# Shaping a minibinder for a YbaK/EbsC protein

The target is a YbaK/EbsC family protein from Streptomyces.

Target sequence: MALWVGMGKMGQVLNWLPLDDARDLVAQPVYERLTSSLDGEELRTVEVAEIDVDYAAGDALCEHYGVPWEDAANCLLISAVRGPVTFYAACLMRPGSRSDLNGAVRRFLGARQVKMMSRDQALELSAMEYGSITAVGLPKEWRVLVDSGFESSRSMVMGSGLLRSKLRISMDSFCKATGGEFVPGLTRA

Starting binder: MYSDEDYDIVDEILQILQTEGPELTLEGNTVNVSPPGKRDKITKSYELTDKQRELYIIQYKELMK

All structures and binding outcomes here are computed rather than measured, so they may be mistaken.

## The central loop and the helices

Problem: The first step combines E20Q and M64Q. The binder's loop residue Glu20 rests on target Ala57, near the like-charged Asp59, while Met64 in its second helix lies against target Arg119. Is predicted binding up, down or flat?

Solution: Down, so the starting design remains the baseline. Gln20 keeps the Ala57 contact, but Gln64 leaves the target. Binder Lys65 loses its backbone hydrogen bond to target Asp120, and a new salt bridge from binder Lys41 to target Asp54 apparently cannot compensate.

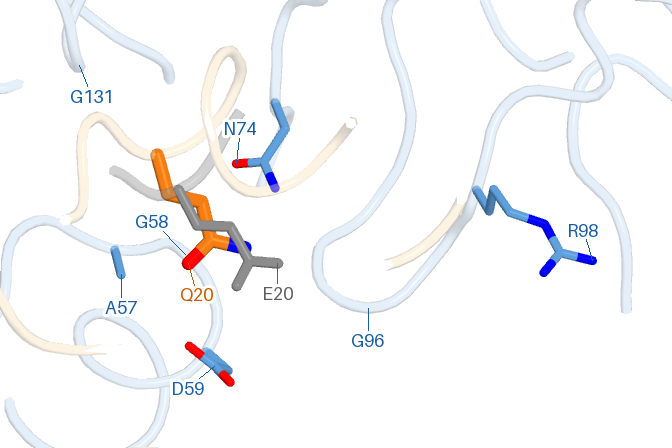
E20Q, with the old side chain gray, the new one orange, and target residues including Ala57 and Asp59 blue. Each close-up shows one of several predicted models, with close polar atoms joined by dashes; a bond that most other predictions lack is treated as absent in the text.

Problem: Ile9, in the binder's first helix, has no lasting contact with the target. How does I9K alter recognition?

Solution: Predicted recognition is essentially unchanged, and the baseline stays. Lys9 also fails to engage, which probably explains the tolerance, although binder Met64 picks up target Tyr130.

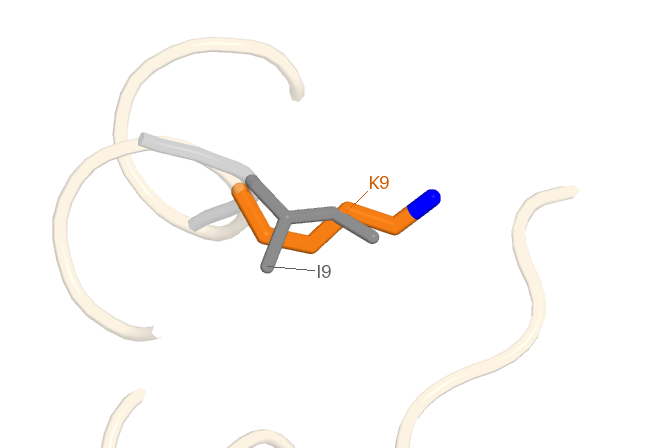
I9K, with no target residue near enough to draw.

Problem: M64E puts an acid where binder Met64 meets target Arg119. Does it sacrifice binding strength?

Solution: No, predicted strength is preserved, though the change is not kept. Glu64 only grazes Arg119, forming no salt bridge. Methionine's packing seems dispensable in this design.

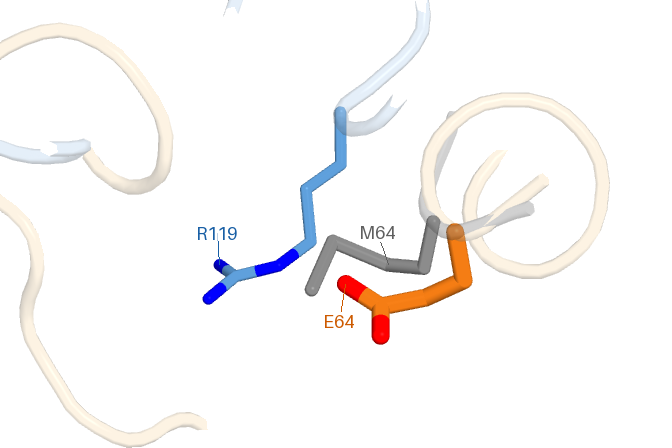
M64E beside target Arg119.

## The first helix and target Arg98

Problem: In the binder's first helix, Asp8 brushes target Asn102 and Arg188, and Ile16 leans on target Arg98. Determine whether binding rises after D8W and I16R.

Solution: Yes, predicted binding rises, and both changes enter the baseline. Trp8 lies against target Arg98, Arg188 and Ala189, with backbone-mediated hydrogen bonds to Arg98 and Ala189. Arg16 finds no steady partner. A broad aromatic ring suits arginine's flat charged group, making tryptophan a plausible contributor, but this step does not separate the two changes.

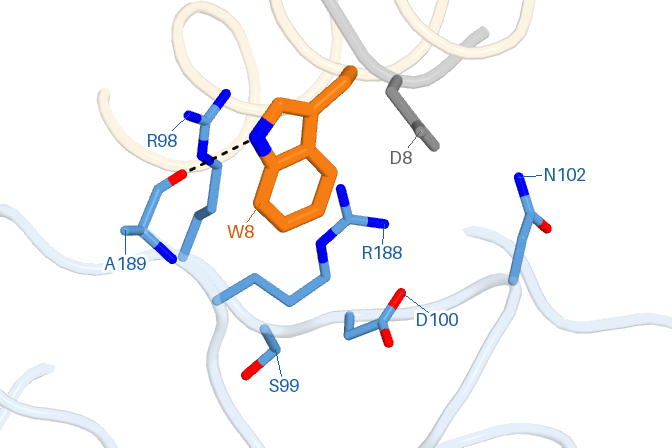
D8W among target Arg98, Arg188 and Ala189.

Problem: Binder Gln15, on the same helix, nestles among target Leu76, Arg98, Ser99 and Met116, hydrogen bonding to the Ser99 backbone. Would I regret ordering Q15R?

Solution: Probably; predicted binding gets far worse, and the change is dropped. The variant cannot be placed reliably on the target. Arginine may be too long for this site, and its charge could repel Arg98.

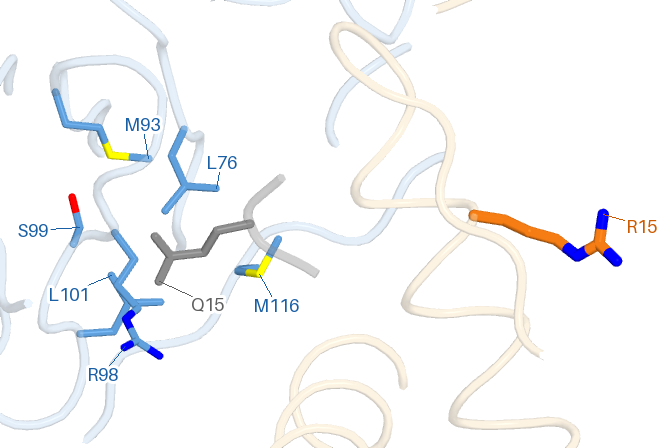
Q15R overlaid on the baseline pose, near target Leu76, Arg98, Ser99 and Met116.

Problem: In the baseline, first-helix Glu12 forms a salt bridge with target Arg98, and the binder's loop residue Lys41 skims target Tyr55. Does pairing E12D with K41F do anything to binding?

Solution: Yes, it weakens predicted binding, so neither is kept. Asp12 touches Arg98 without the salt bridge, and Phe41 makes no stable contact. Binder Leu14 and Gln18 also slip off target Met116. Aspartate's shorter reach may matter, though K41F could share the blame.

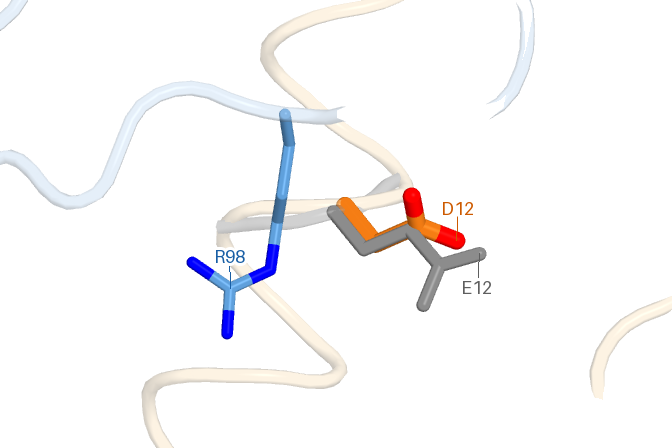
E12D beside target Arg98.

Problem: W8Y shrinks the binder's aromatic ring that lies against target Arg98, Arg188 and Ala189. Is binding up, down or flat?

Solution: Sharply down in the prediction, so Trp8 stays. Tyr8 reaches both arginines but loses Ala189 and the hydrogen bond to Arg98. Aromatic character alone appears insufficient; tryptophan's size and shape may seat the helix better.

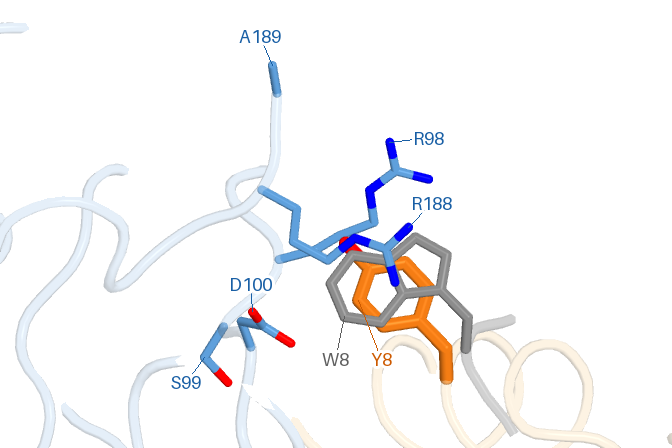
W8Y with target Arg98, Arg188 and Ala189.

## The central loop and the binder's tail

Problem: Binder Glu20 now touches target Ala57 and hydrogen bonds to Asn74, while the binder's terminal Lys65 pairs backbones with target Asp120. How do E20Q and K65R alter recognition?

Solution: Predicted recognition worsens greatly, and the baseline stands. No dependable bound arrangement emerges, so contacts cannot explain the drop. E20Q has now appeared in two losing pairs, which casts suspicion on it without isolating it.

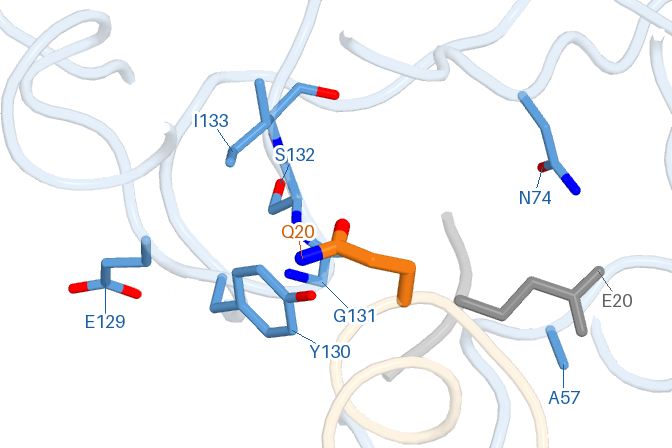
E20Q overlaid on the baseline pose, near target Ala57, Asn74 and Gly131.

Problem: The binder's loop residue Gln18 sits against target Leu76, Met116 and Tyr130 and hydrogen bonds to the Leu77 and Met117 backbones. Binder Met64 touches target Arg119 and Tyr130. Do Q18I and M64E sacrifice binding strength?

Solution: Yes, much of the predicted strength goes, and both are discarded. Ile18 retains only Leu76, and Glu64 disengages. Since M64E was neutral earlier, the likelier cause is isoleucine, whose side chain cannot hydrogen bond.

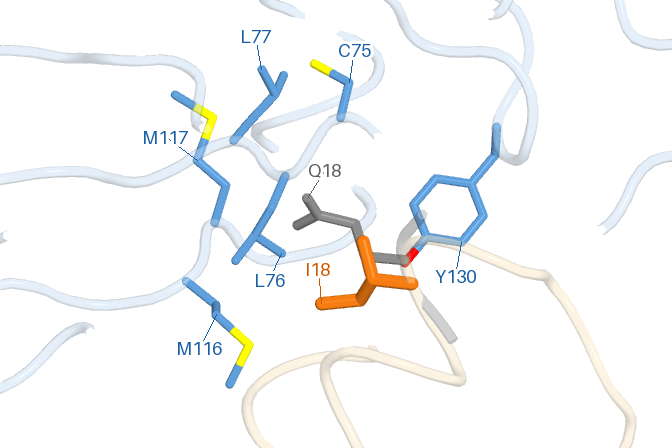
Q18I among target Leu76, Leu77, Met117 and Tyr130.

## Around target Met116

Problem: Asp11, in the binder's first helix, lightly touches target Asn102, while Pro22 in its first strand has no steady partner. Determine whether binding rises after D11N and P22I.

Solution: Yes, it is predicted to rise, and this becomes the baseline. Asn11 settles against target Met116, and Ile22 grazes target Ala57. Binder Gln15 gains hydrogen bonds to target Ser97 and Ser99, and binder Leu17 meets target Tyr130, although Trp8 lets go of target Ala189. The pair may reseat the helix, with neither change's share known.

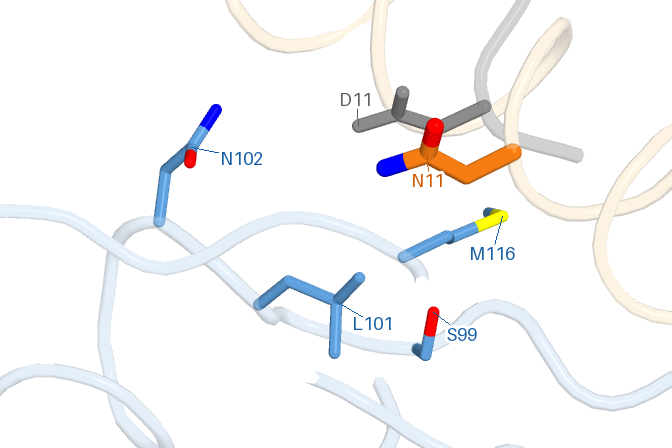
D11N near target Ser99, Asn102 and Met116.

Problem: The binder's first-helix Leu14 rests on target Met116. Its Gln18 still bonds to target Leu77 and Met117 and now also pairs backbones with Gly131, Ser132 and Ile133. Would I regret ordering L14R with Q18E?

Solution: Probably; computed binding is far worse, so the baseline holds. Arg14 stays on Met116, but Glu18 keeps only the Gly131 hydrogen bond. Glutamate lacks glutamine's side-chain hydrogen donor and is costly to bury, a plausible explanation, though Arg14 may contribute.

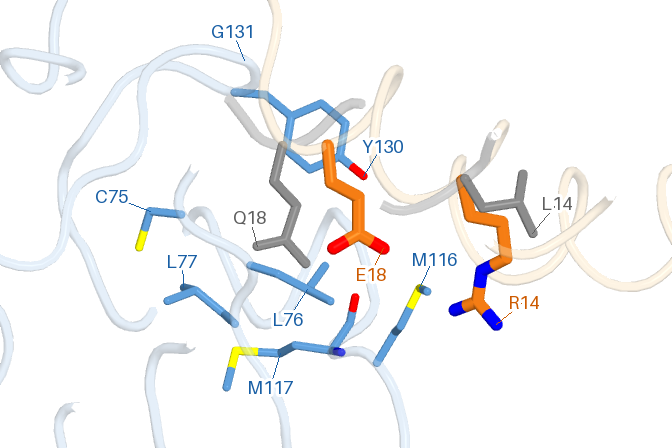
Q18E and L14R with target Leu77, Met116, Met117 and Tyr130.

## The Ala57 and Asn102 patches of the target

Problem: The binder's first-helix Tyr7 brushes target Asn102. Its Glu20 lies against target Ala57 and Asn74, hydrogen bonding to both and to Gly58 and Gly131. Does Y7H with E20A do anything to binding?

Solution: Yes, it greatly weakens modelled binding, and neither is adopted. The binder's placement becomes uncertain. Alanine cannot reproduce glutamate's side-chain hydrogen bonds, which may loosen the loop, but Y7H is not tested alone.

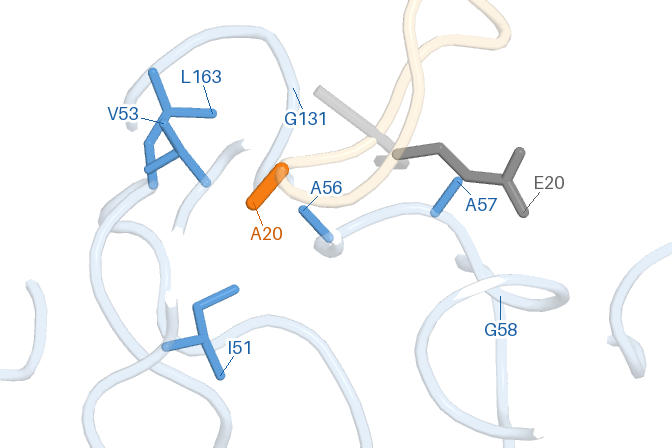
E20A overlaid on the baseline pose, near target Ala57, Gly58 and Gly131.

Problem: E20L replaces that same glutamate, while P35A changes a proline in the binder's second strand that rests on target Asp54. Is binding up, down or flat?

Solution: Predicted binding is far down, and the pair is dropped. Leu20 keeps only target Ala57, Ala35 hardly reaches Asp54, and binder Gln18 loses its bonds to target Ser132 and Ile133. Hydrophobic bulk seems a poor substitute for the polar network, though losing proline's rigidity may also matter.

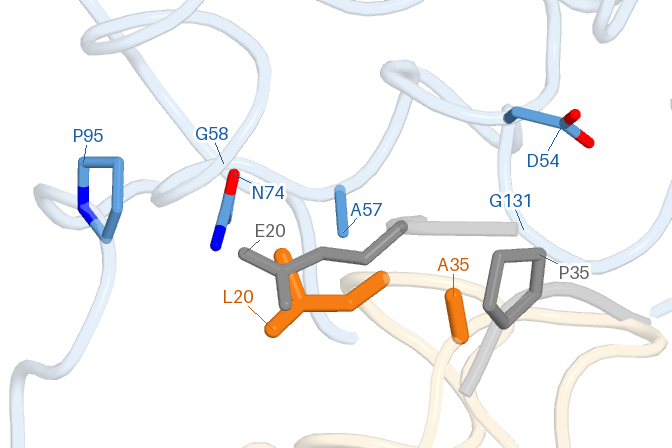
E20L and P35A with target Asp54, Ala57, Gly58 and Asn74.

Problem: Binder Tyr7 skims target Asn102, and neighbouring Trp8 lies on target Arg188. How do Y7S and W8Q alter recognition?

Solution: Predicted recognition worsens severely, so both aromatics stay. There is no trustworthy bound structure to inspect, but the result fits the preference for tryptophan seen with W8Y.

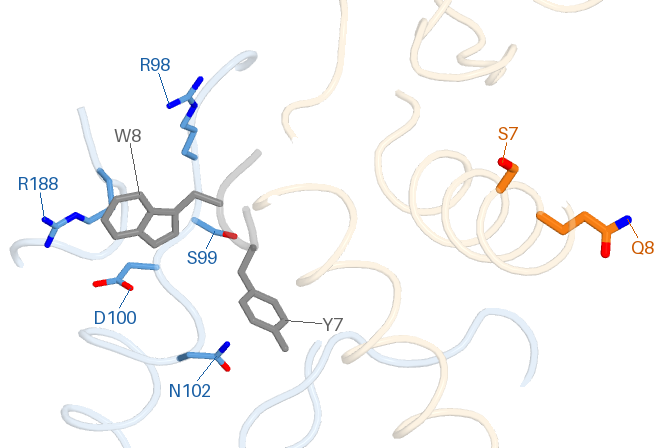
W8Q and Y7S overlaid on the baseline pose, near target Arg98, Asn102 and Arg188.

## The target's Tyr130 loop

Problem: This step makes Q18I alone. Binder Gln18 fits among target Leu76, Leu77, Tyr130 and Ile133, bonding to the surrounding backbone. Does the change sacrifice binding strength?

Solution: Yes, predicted strength falls steeply, and Gln18 stays. Ile18 holds only Tyr130 and a backbone bond to target Gly131, while binder Gln15 loses its bond to the target's Ser99 backbone. The site probably needs an amide that can both donate and accept hydrogen bonds.

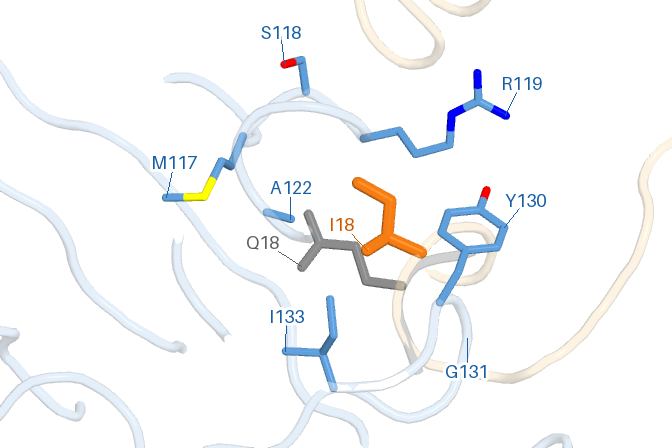
Q18I near target Met117, Tyr130, Gly131 and Ile133.

Problem: Beside Gln18 and its network, binder Thr19 touches target Asn74 and Cys75 and hydrogen bonds to the Cys75 and Ile133 backbones. Determine whether binding rises after Q18G and T19F.

Solution: No, it falls heavily in the prediction, leaving the baseline in place. The variant has no convincing position on the target. Glycine removes the amide, and phenylalanine trades a small hydroxyl-bearing group for a bulky ring; either could unseat the loop.

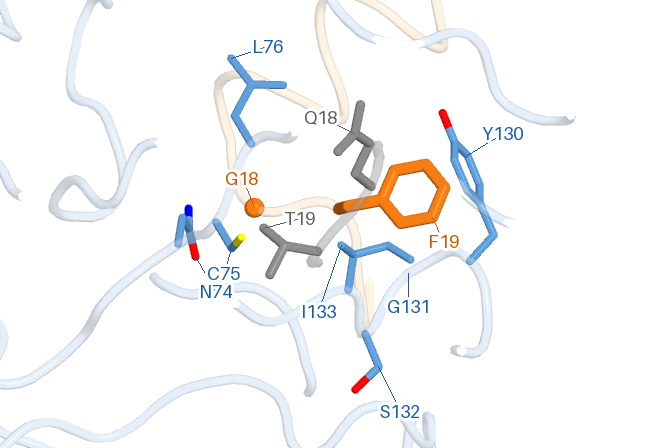
Q18G and T19F overlaid on the baseline pose, near target Asn74, Cys75, Tyr130 and Ile133.

Problem: Pro36, in the loop after the binder's second strand, makes no lasting target contact. Would I regret ordering P36R?

Solution: No, it improves predicted binding and joins the baseline. Arg36 hydrogen bonds to the backbone of target Tyr130. Its long reach apparently adds an anchor that outweighs the bonds lost from binder Thr19 to target Cys75 and from binder Glu20 to target Asn74.

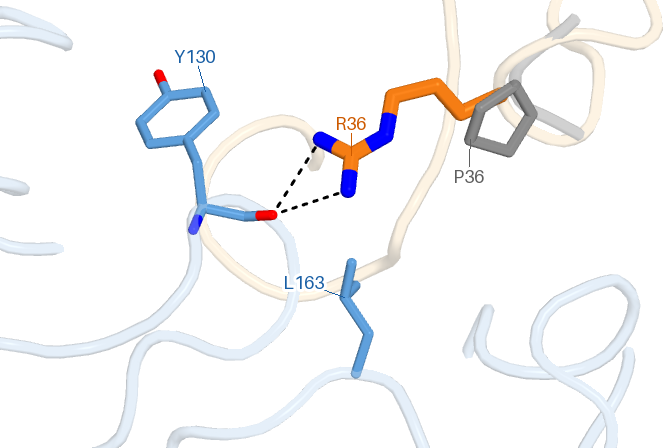
P36R with target Tyr130 and Leu163.

## The whole interface

The best design carries D8W, D11N, I16R, P22I and P36R. It is predicted to bind far better than the starting design, with a confidently modelled interface.

Its sequence: MYSDEDYWIVNEILQRLQTEGIELTLEGNTVNVSPRGKRDKITKSYELTDKQRELYIIQYKELMK

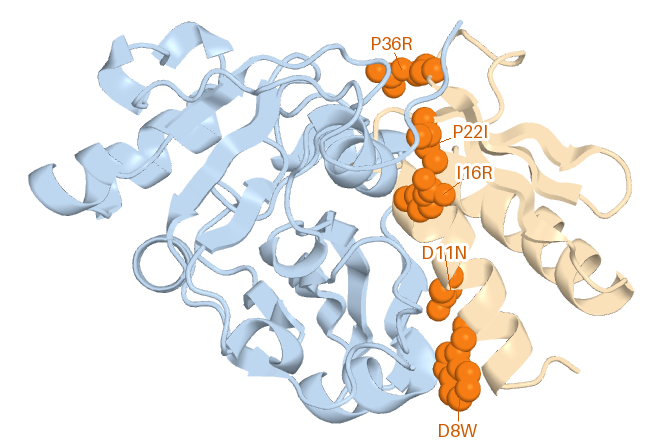
The complete complex, with the target pale blue, the binder pale orange and the changed side chains as orange spheres.

The predictions favor a binder whose polar groups meet the target's backbone. Keep glutamine at binder position 15, facing target Ser97 and Ser99, and at 18, facing Leu77 and Met117. Binder Thr19 and Glu20 extend this network toward target Ile133, Gly131 and Ala57, although their evidence comes only from paired changes.

Around that core, the predictions favor tryptophan at binder position 8 against target Arg98 and Arg188, and arginine at 36 reaching target Tyr130. With less certainty, they favor glutamate at 12 for the salt bridge to target Arg98, and asparagine at 11 together with isoleucine at 22. Positions 9 and 64 each tolerate a charged replacement in the starting design.

They disfavor a smaller residue at 8, arginine at 15, and acidic or hydrophobic substitutes for the amide at 18. Across the binder's central loop, avoid trading hydrogen bonds for hydrophobic bulk.